# Side-chain changes in a minibinder against a Megasphaera outer membrane protein

The target is an outer membrane protein from Megasphaera, or possibly one domain of it: MKLKKQLASLAVMGMMSLVAASSAFASGVGYVNFDTLVQSHKDFPKVSAQMQAAVKDANEQFAKKAPKMKTDQERQNLGRELAQNLSKLENKLIVPIEKDVVSKVDQVRKDKGLDCIVAQGAIISGNENATDETEAVKALLK

The starting design is a 67-residue minibinder: SKEVVDRAIEVAEGMGSFFLEQQFKETYKKNPEILDDIKEAIKKAHSDEYLRFLMAQLFYLYKKRDN

The predicted pose of the binder on its target:
């Protein structure tokens, strides 16, 4: 009598664990539009303005120096140098924003009990089972 | 054309420039004729770095004209 009741209880607990695991997987994946999140970050308007000013300055330097050069190769070398400087500045200014966005995506993942959040469009099959978390993360980037 | 659009995206993505890619999308949407200028820049550039600069210059000039 006592052994049969224990076996039945273990079987019920095993079935309940299986059901719970199935429910967790049904709600376990999210996705975000990363570019939208970067652009929604509170510091992005400032970084965008800094980049626009840097491009303006680079164009003014090119307009001043390029007509004084004798060859097209010299002008292309100047343009290449200016582009490299712009790339360095962009990386310095954007990387902190990207890191903060990733941190906030991870916070939403944890708060909602998701297994992962992936980039929008990364899911080849099963996208209908994933939840768009872009707006939830965006609320944290104000 | 599609070839010019694909090349512009490739140059922006190949250099990891979030700003350049966003500027292309914004500028092209409002000023589709920019593809003619980008096509000429592709012909002129000896390197992807110079092409990147020419594209940044084009986006700045179109934005200045539009404002």
């Amino acid at each position: 009598m006592k052994l049969k009741k224990q076996l039945a209880s273990l079987a019920v607990m095993g079935m309940m664990s299986l059901v719970a695991a199935s429910s967790a997987f049904a709600s376990g994946v999210g996705y975000v539009n990363f570019d939208t999140l970067v652009q929604s970050h509170k510091d992005f308007p400032k970084v965008s303005a800094q980049m626009q000013a840097a491009v303006k300055d680079a164009n003014e330097q090119f307009a001043k120096k390029a007509p004084k050069m004798k060859t097209d190769q010299e002008r292309q070398n100047l343009g290449r140098e200016l582009a490299q400087n712009l790339s360095k500045l962009e990386n310095k200014l954007i990387v902190p924003i990207e890191k903060d966005v990733v941190s906030k995506v991870d916070q939403v993942r944890k708060d909602k009990g998701l297994d992962c959040i992936v980039a929008q469009g990364a899911i080849i099959s099963g996208n209908e089972n994933a939840t768009d978390e872009t707006e939830a993360v965006k609320a944290l980037l104000k | 054309s599609k070839e010019v659009v694909d090349r512009a995206i490739e140059v922006a993505e190949g250099m990891g420039s979030f700003f350049l890619e966003q500027q292309f999308k914004e500028t092209y949407k409002k000023n589709p004729e920019i593809l003619d200028d980008i096509k000429e820049a592709i012909k002129k550039a000896h390197s992807d770095e110079y092409l990147r600069f020419l594209m940044a210059q084009l986006f700045y000039l179109y934005k200045k004209r539009d404002n």

The site on the target is helical, mixing nonpolar residues such as Phe44, Met51, Phe62 and Leu86 with polar and charged ones such as Asp35, Gln76, Arg80 and Glu90. All structures and outcomes here are computed, and none has been checked by experiment.

Each trial makes one change to the incumbent, the best design so far.

## Lysine in place of Glu21

What does reversing a charge on the binder's second helix do?

Prediction: The calculation strongly favors lysine, which is carried forward. The starting design cannot be placed reliably on the target, whereas Lys21 forms a salt bridge with target Asp35. Attraction probably replaces repulsion between two acids.

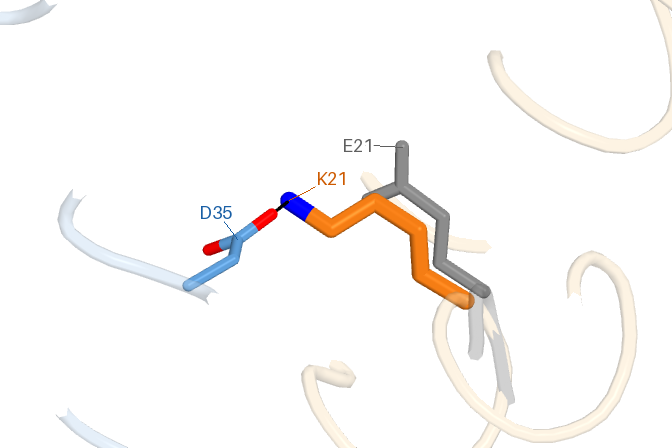
Lysine (orange) in place of Glu21 (gray), with target Asp35 (blue). Here and below, any dashes link polar atoms that lie close in one sampled model; a bond that most other predictions lack is treated as absent in the text.

## Arginine in place of Gln22

Does the next position suit a positive charge too?

Prediction: Arginine is expected to reduce affinity, so glutamine stays. Both lie against target Phe44, and arginine adds packing and a hydrogen bond with target Gln39. These contacts do not explain the setback.

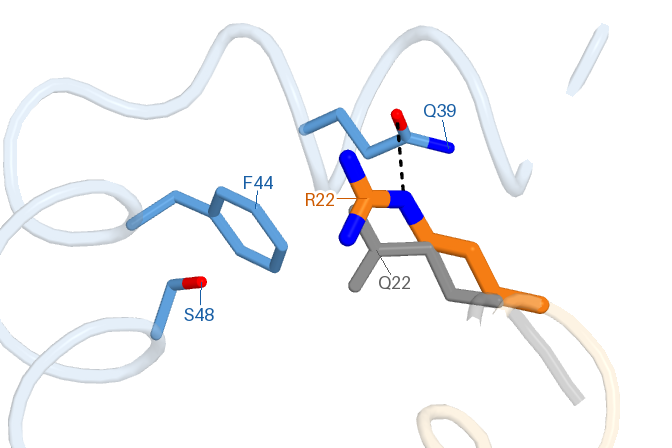
Arginine in place of Gln22, with target Gln39, Phe44 and Ser48.

## Histidine in place of Glu49

How does histidine fare on the binder's fourth helix?

Prediction: The change is disfavored by the calculation. Histidine still touches target Arg80 and Gln84, but loses glutamate's salt bridge to the first and hydrogen bond to the second, the likely source of the penalty.

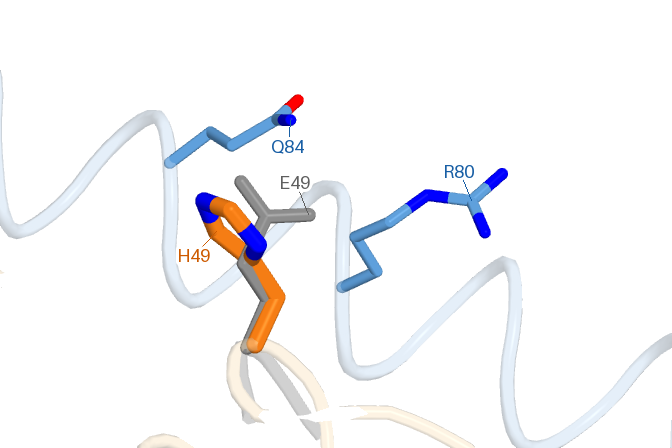
Histidine in place of Glu49, with target Arg80 and Gln84.

## Asparagine in place of His46

What happens when a small amide enters this binder loop?

Prediction: Asparagine is expected to enhance affinity and joins the incumbent. It keeps histidine's packing and backbone hydrogen bond with target Gln76, and adds hydrogen bonds to target Gln73 and Gln76. An amide, both donor and acceptor, seems well matched to these glutamines.

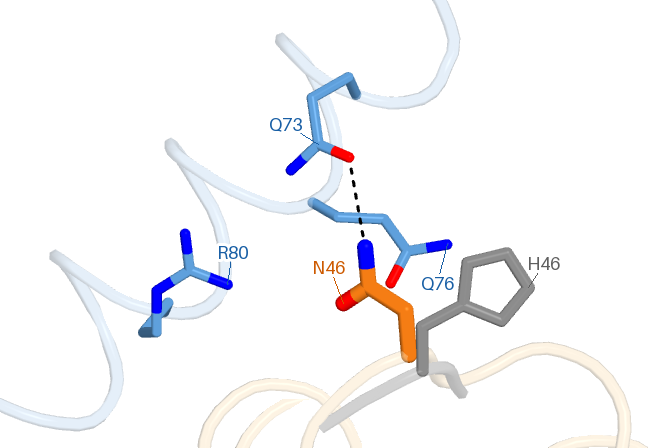
Asparagine in place of His46, with target Gln73, Gln76 and Arg80.

## Asparagine in place of Tyr50

Can the same amide stand in for an aromatic ring?

Prediction: The calculation strongly disfavors it. Tyr50 rests against target Phe62, Gln76 and Gly79, while the variant has no dependable binding geometry. Asparagine probably offers too little surface.

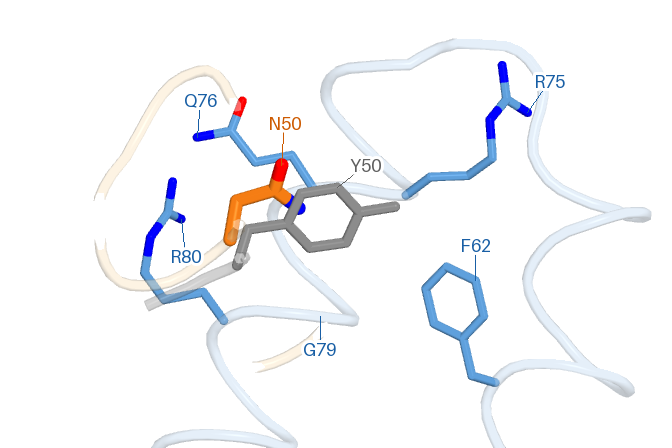
Asparagine in place of Tyr50, with target Phe62, Gln76 and Gly79.

## Asparagine in place of Phe19

What about replacing a ring on the binder's second helix?

Prediction: A large drop in affinity is expected. Phe19 nestles against target Met51, Gln52 and Glu90, with a backbone hydrogen bond to the last. With asparagine the modelled complex becomes uncertain, suggesting that the ring anchors it.

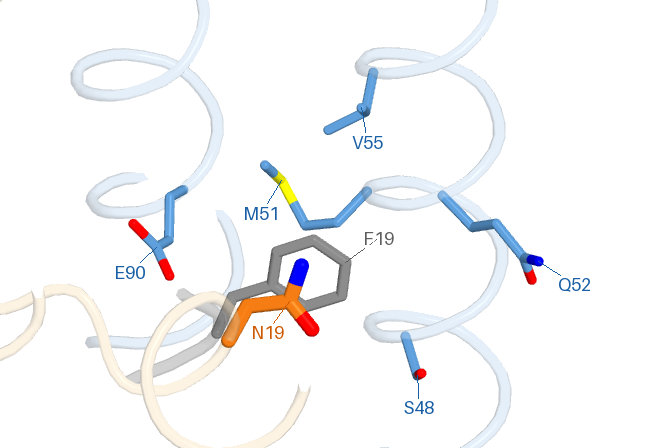
Asparagine in place of Phe19, with target Met51, Gln52 and Glu90.

## Tyrosine in place of Phe19

Does adding a hydroxyl to that ring matter?

Prediction: Tyrosine is favored by the calculation and is kept. Its packing shifts to target Ser48 and Met51, and the backbone bond to target Glu90 survives. Binder Phe18 also gains contact with target Phe34 and Ile94, and trades packing against target Gln39 for a backbone hydrogen bond. The benefit may come from both rings settling differently.

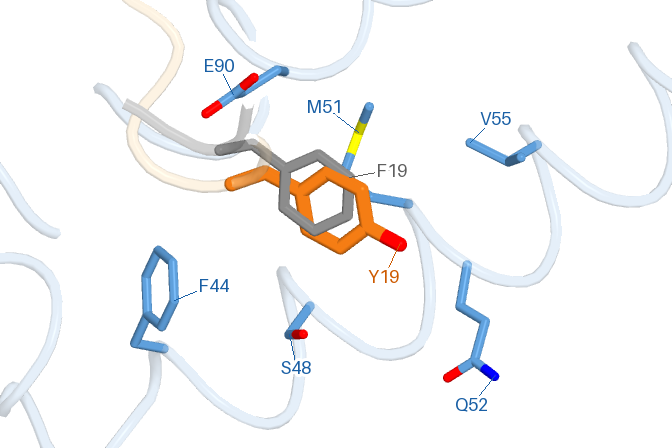
Tyrosine in place of Phe19, with target Ser48, Met51 and Glu90.

## Aspartate in place of Tyr50

How does an acid compare with tyrosine here?

Prediction: Aspartate is expected to reduce affinity sharply. It forms a salt bridge with target Arg80 but gives up the ring's packing against target Phe62, Gln76 and Gly79. Elsewhere the binder gains some packing and loses hydrogen bonds to target Gln39, Gln73 and Gln76. A charge pair apparently cannot replace the ring.

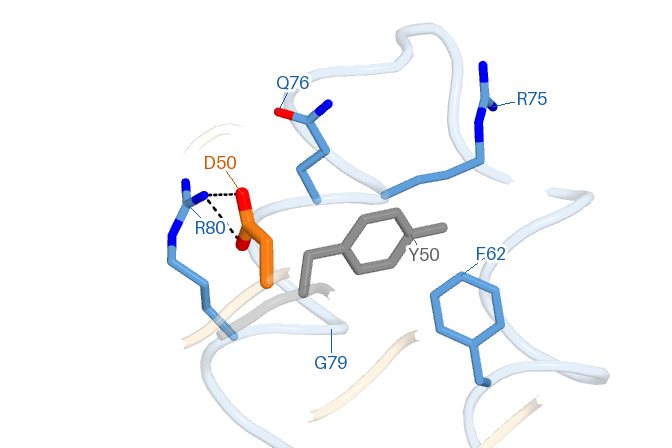
Aspartate in place of Tyr50, with target Phe62, Gln76 and Arg80.

## Aspartate in place of Tyr19

Does binder position 19 accept an acid?

Prediction: This change is strongly disfavored by the calculation. Tyrosine's fit against target Ser48 and Met51 gives way to an unreliable placement. Losing the ring is the likely cause, perhaps compounded by repulsion from target Glu90.

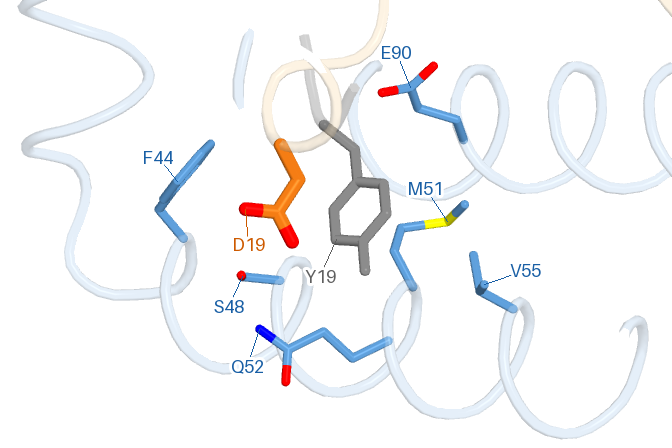
Aspartate in place of Tyr19, with target Ser48, Met51 and Glu90.

## Leucine in place of Phe53

What does a smaller hydrophobic residue do on the binder's fourth helix?

Prediction: Expected affinity is about the same, and the incumbent stays. Leucine keeps phenylalanine's contacts with target Gly79 and Leu82, but not Ala58 and Phe62. Binder Asn46 also loses a hydrogen bond to target Gln76. The remaining packing seems sufficient.

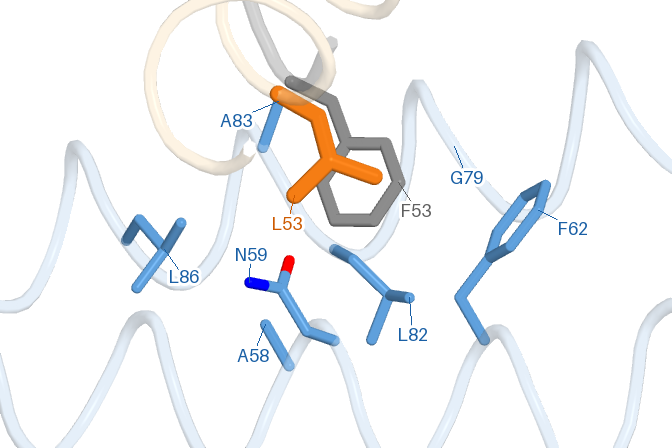
Leucine in place of Phe53, with target Ala58, Phe62, Gly79 and Leu82.

## Isoleucine in place of Phe53

How does leucine's isomer behave?

Prediction: The calculation heavily disfavors isoleucine. No convincing arrangement replaces phenylalanine's fit around target Gly79 and Leu82. Since leucine is tolerated, shape may be responsible: isoleucine branches right beside the backbone, restricting how it sits in a helix.

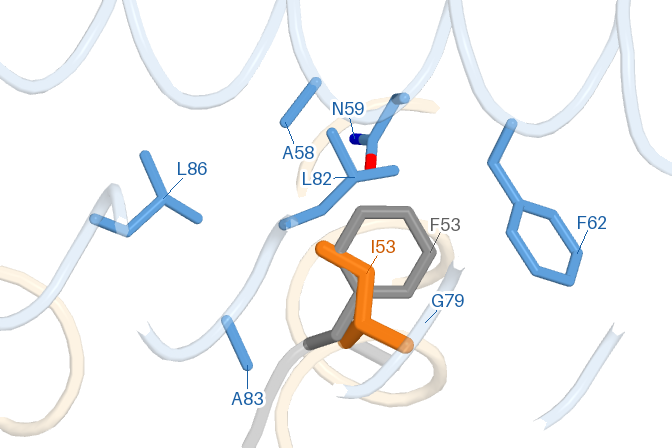
Isoleucine in place of Phe53, with target Phe62, Gly79 and Leu82.

## Leucine in place of Tyr50

Can leucine do this tyrosine's job?

Prediction: Leucine is expected to reduce affinity greatly. It still meets target Gln76 and Gly79 but misses Phe62, and binder Lys44 and Asn46 lose hydrogen bonds to the target. Hydrophobicity without the ring's reach appears insufficient.

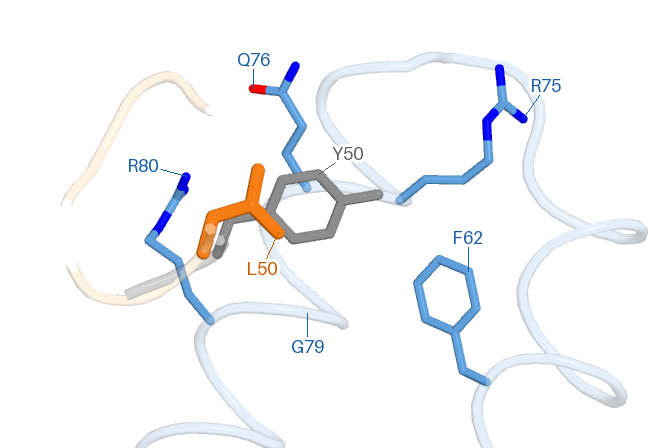
Leucine in place of Tyr50, with target Phe62, Gln76 and Gly79.

## Glutamate in place of Phe53

What does a charge do at binder position 53?

Prediction: Glutamate is strongly disfavored by the calculation. The binder no longer docks with any certainty. Phenylalanine's partners, target Ala58, Phe62, Gly79 and Leu82, are nonpolar and probably cannot compensate for stripping water from an acid.

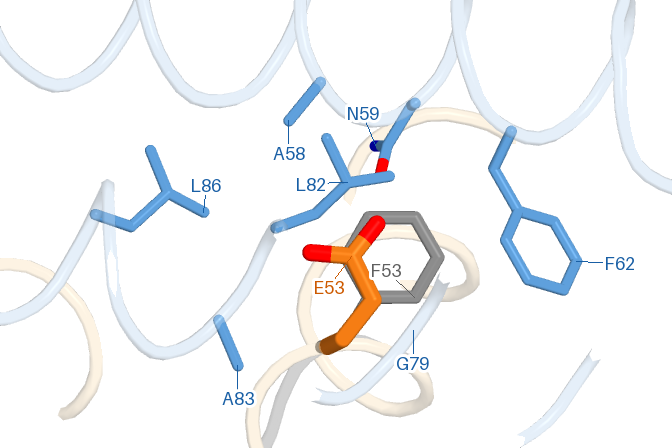
Glutamate in place of Phe53, with target Ala58, Phe62 and Leu82.

## Arginine in place of Phe18

How does a long, basic side chain compare with this ring?

Prediction: Affinity is expected to fall. Arginine forms salt bridges with target Asp35 and Glu98 and still touches target Phe34 and Val38, but loses the ring's contact with target Phe44 and Ile94. Binder Gln22 also leaves target Phe44, while gaining a hydrogen bond to target Gln39. Nonpolar coverage seems worth more than the new polar links.

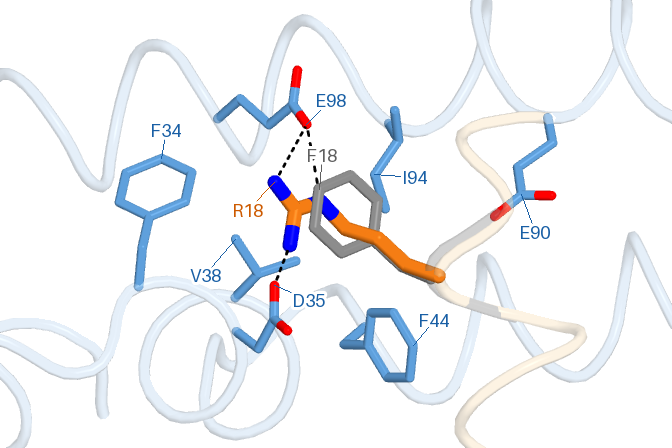
Arginine in place of Phe18, with target Asp35, Phe44, Ile94 and Glu98.

## Tryptophan in place of Gly16

What follows from adding bulk to this binder loop?

Prediction: The calculation disfavors tryptophan. Glycine has no lasting target contact, whereas tryptophan reaches target Val55, Leu86 and Ser87. However, binder Ser17 and Phe18 lose their hydrogen bonds to target Glu90, perhaps because the loop shifts to make room.

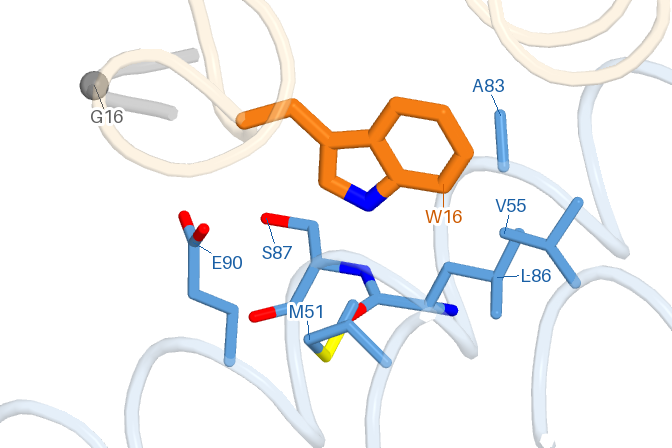
Tryptophan in place of Gly16, with target Val55, Leu86, Ser87 and Glu90, and the old binder overlaid on the new pose.

## Serine in place of Tyr19

Is a hydroxyl enough without the ring?

Prediction: Serine is expected to reduce affinity substantially. The binder's placement becomes doubtful, plausibly because serine is too short to cover target Ser48 and Met51 as tyrosine does. Asparagine and aspartate point to the same need for a ring.

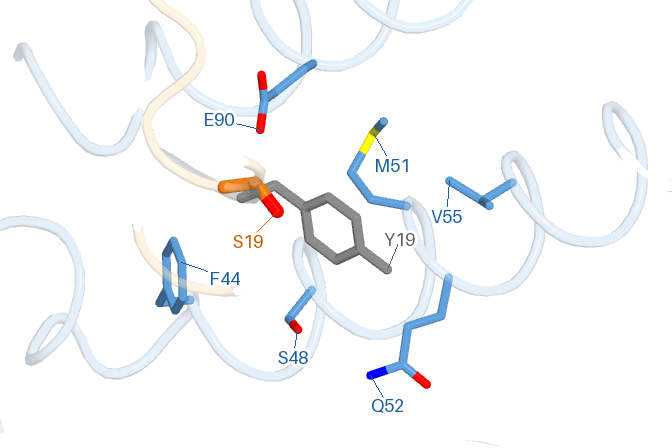
Serine in place of Tyr19, with target Ser48, Met51 and Glu90.

## Valine in place of Gln23

Does a small nonpolar residue suit this spot on the binder's second helix?

Prediction: The calculation is essentially indifferent, so glutamine stays. Gln23 only grazes target Ser48 and valine makes no persistent contact, suggesting a peripheral position.

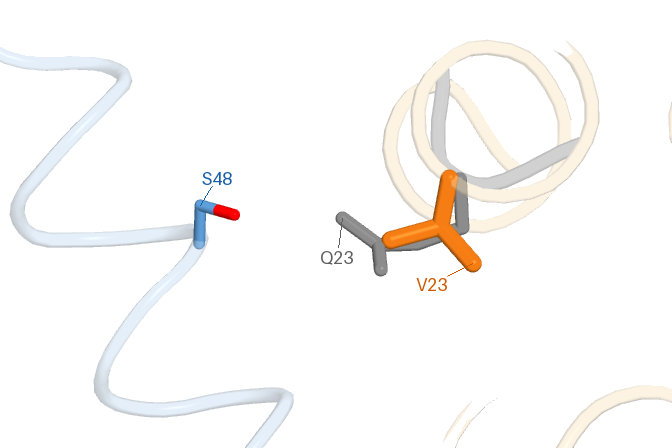
Valine in place of Gln23, with target Ser48.

## Phenylalanine in place of Arg52

What happens when a ring replaces a charge on the binder's fourth helix?

Prediction: Phenylalanine is expected to enhance affinity greatly, and this variant becomes the incumbent. Arginine merely brushes target Ser87, whereas the ring lies against target Ala83 and Leu86. Binder Met15 also gains contact with target Ala83 and a backbone hydrogen bond to target Ser87. Covering this nonpolar patch probably drives the gain.

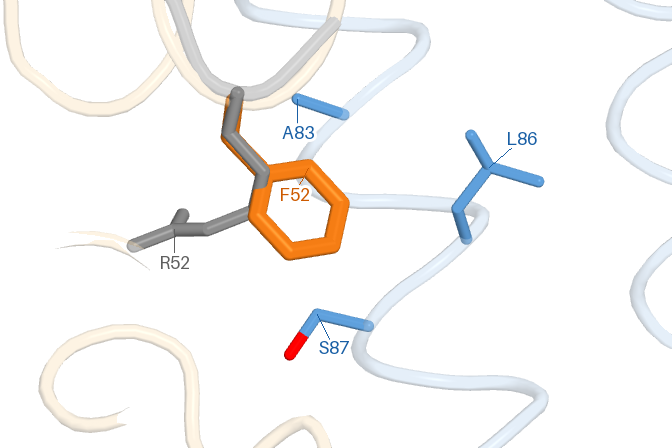
Phenylalanine in place of Arg52, with target Ala83, Leu86 and Ser87.

## The resulting design

The best design of the series carries Tyr19, Lys21, Asn46 and Phe52. The calculation strongly favors it over the start and models its interface with confidence.

Its sequence is: SKEVVDRAIEVAEGMGSFYLKQQFKETYKKNPEILDDIKEAIKKANSDEYLFFLMAQLFYLYKKRDN

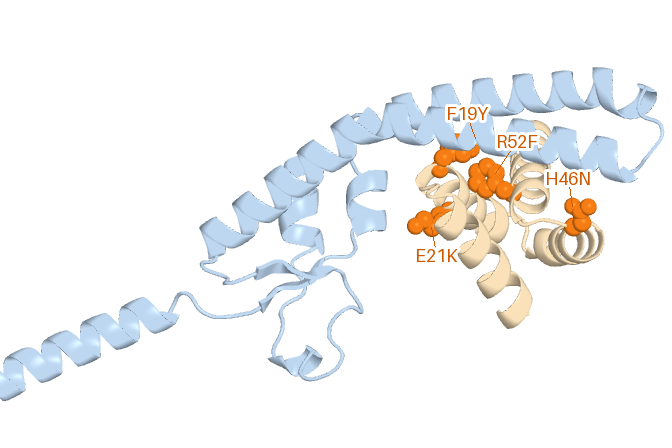
The whole complex, with the target pale blue, the binder pale orange and side chains that differ from the start as orange spheres.

## What this target wants from a binder

The predictions favor two groups of large, mostly aromatic binder side chains. On the second helix, Phe18 covers target Phe34, Val38, Phe44 and Ile94, while position 19 calls for a ring, preferably tyrosine, against target Met51. On the fourth, Tyr50 reaches target Phe62, Phe52 covers target Ala83 and Leu86, and position 53 takes phenylalanine or leucine against target Leu82.

Around these groups, the predictions favor matched polar partners: binder Lys21 for target Asp35, binder Asn46 for target Gln73 and Gln76, and binder Glu49 near target Arg80.

They argue against small polar residues at binder positions 19 and 50, leucine at 50, isoleucine or glutamate at 53, arginine at 18 or 22, and tryptophan at 16. In these models, a new salt bridge or extra contact tends not to pay when it costs aromatic packing or the hydrogen bonds to target Glu90.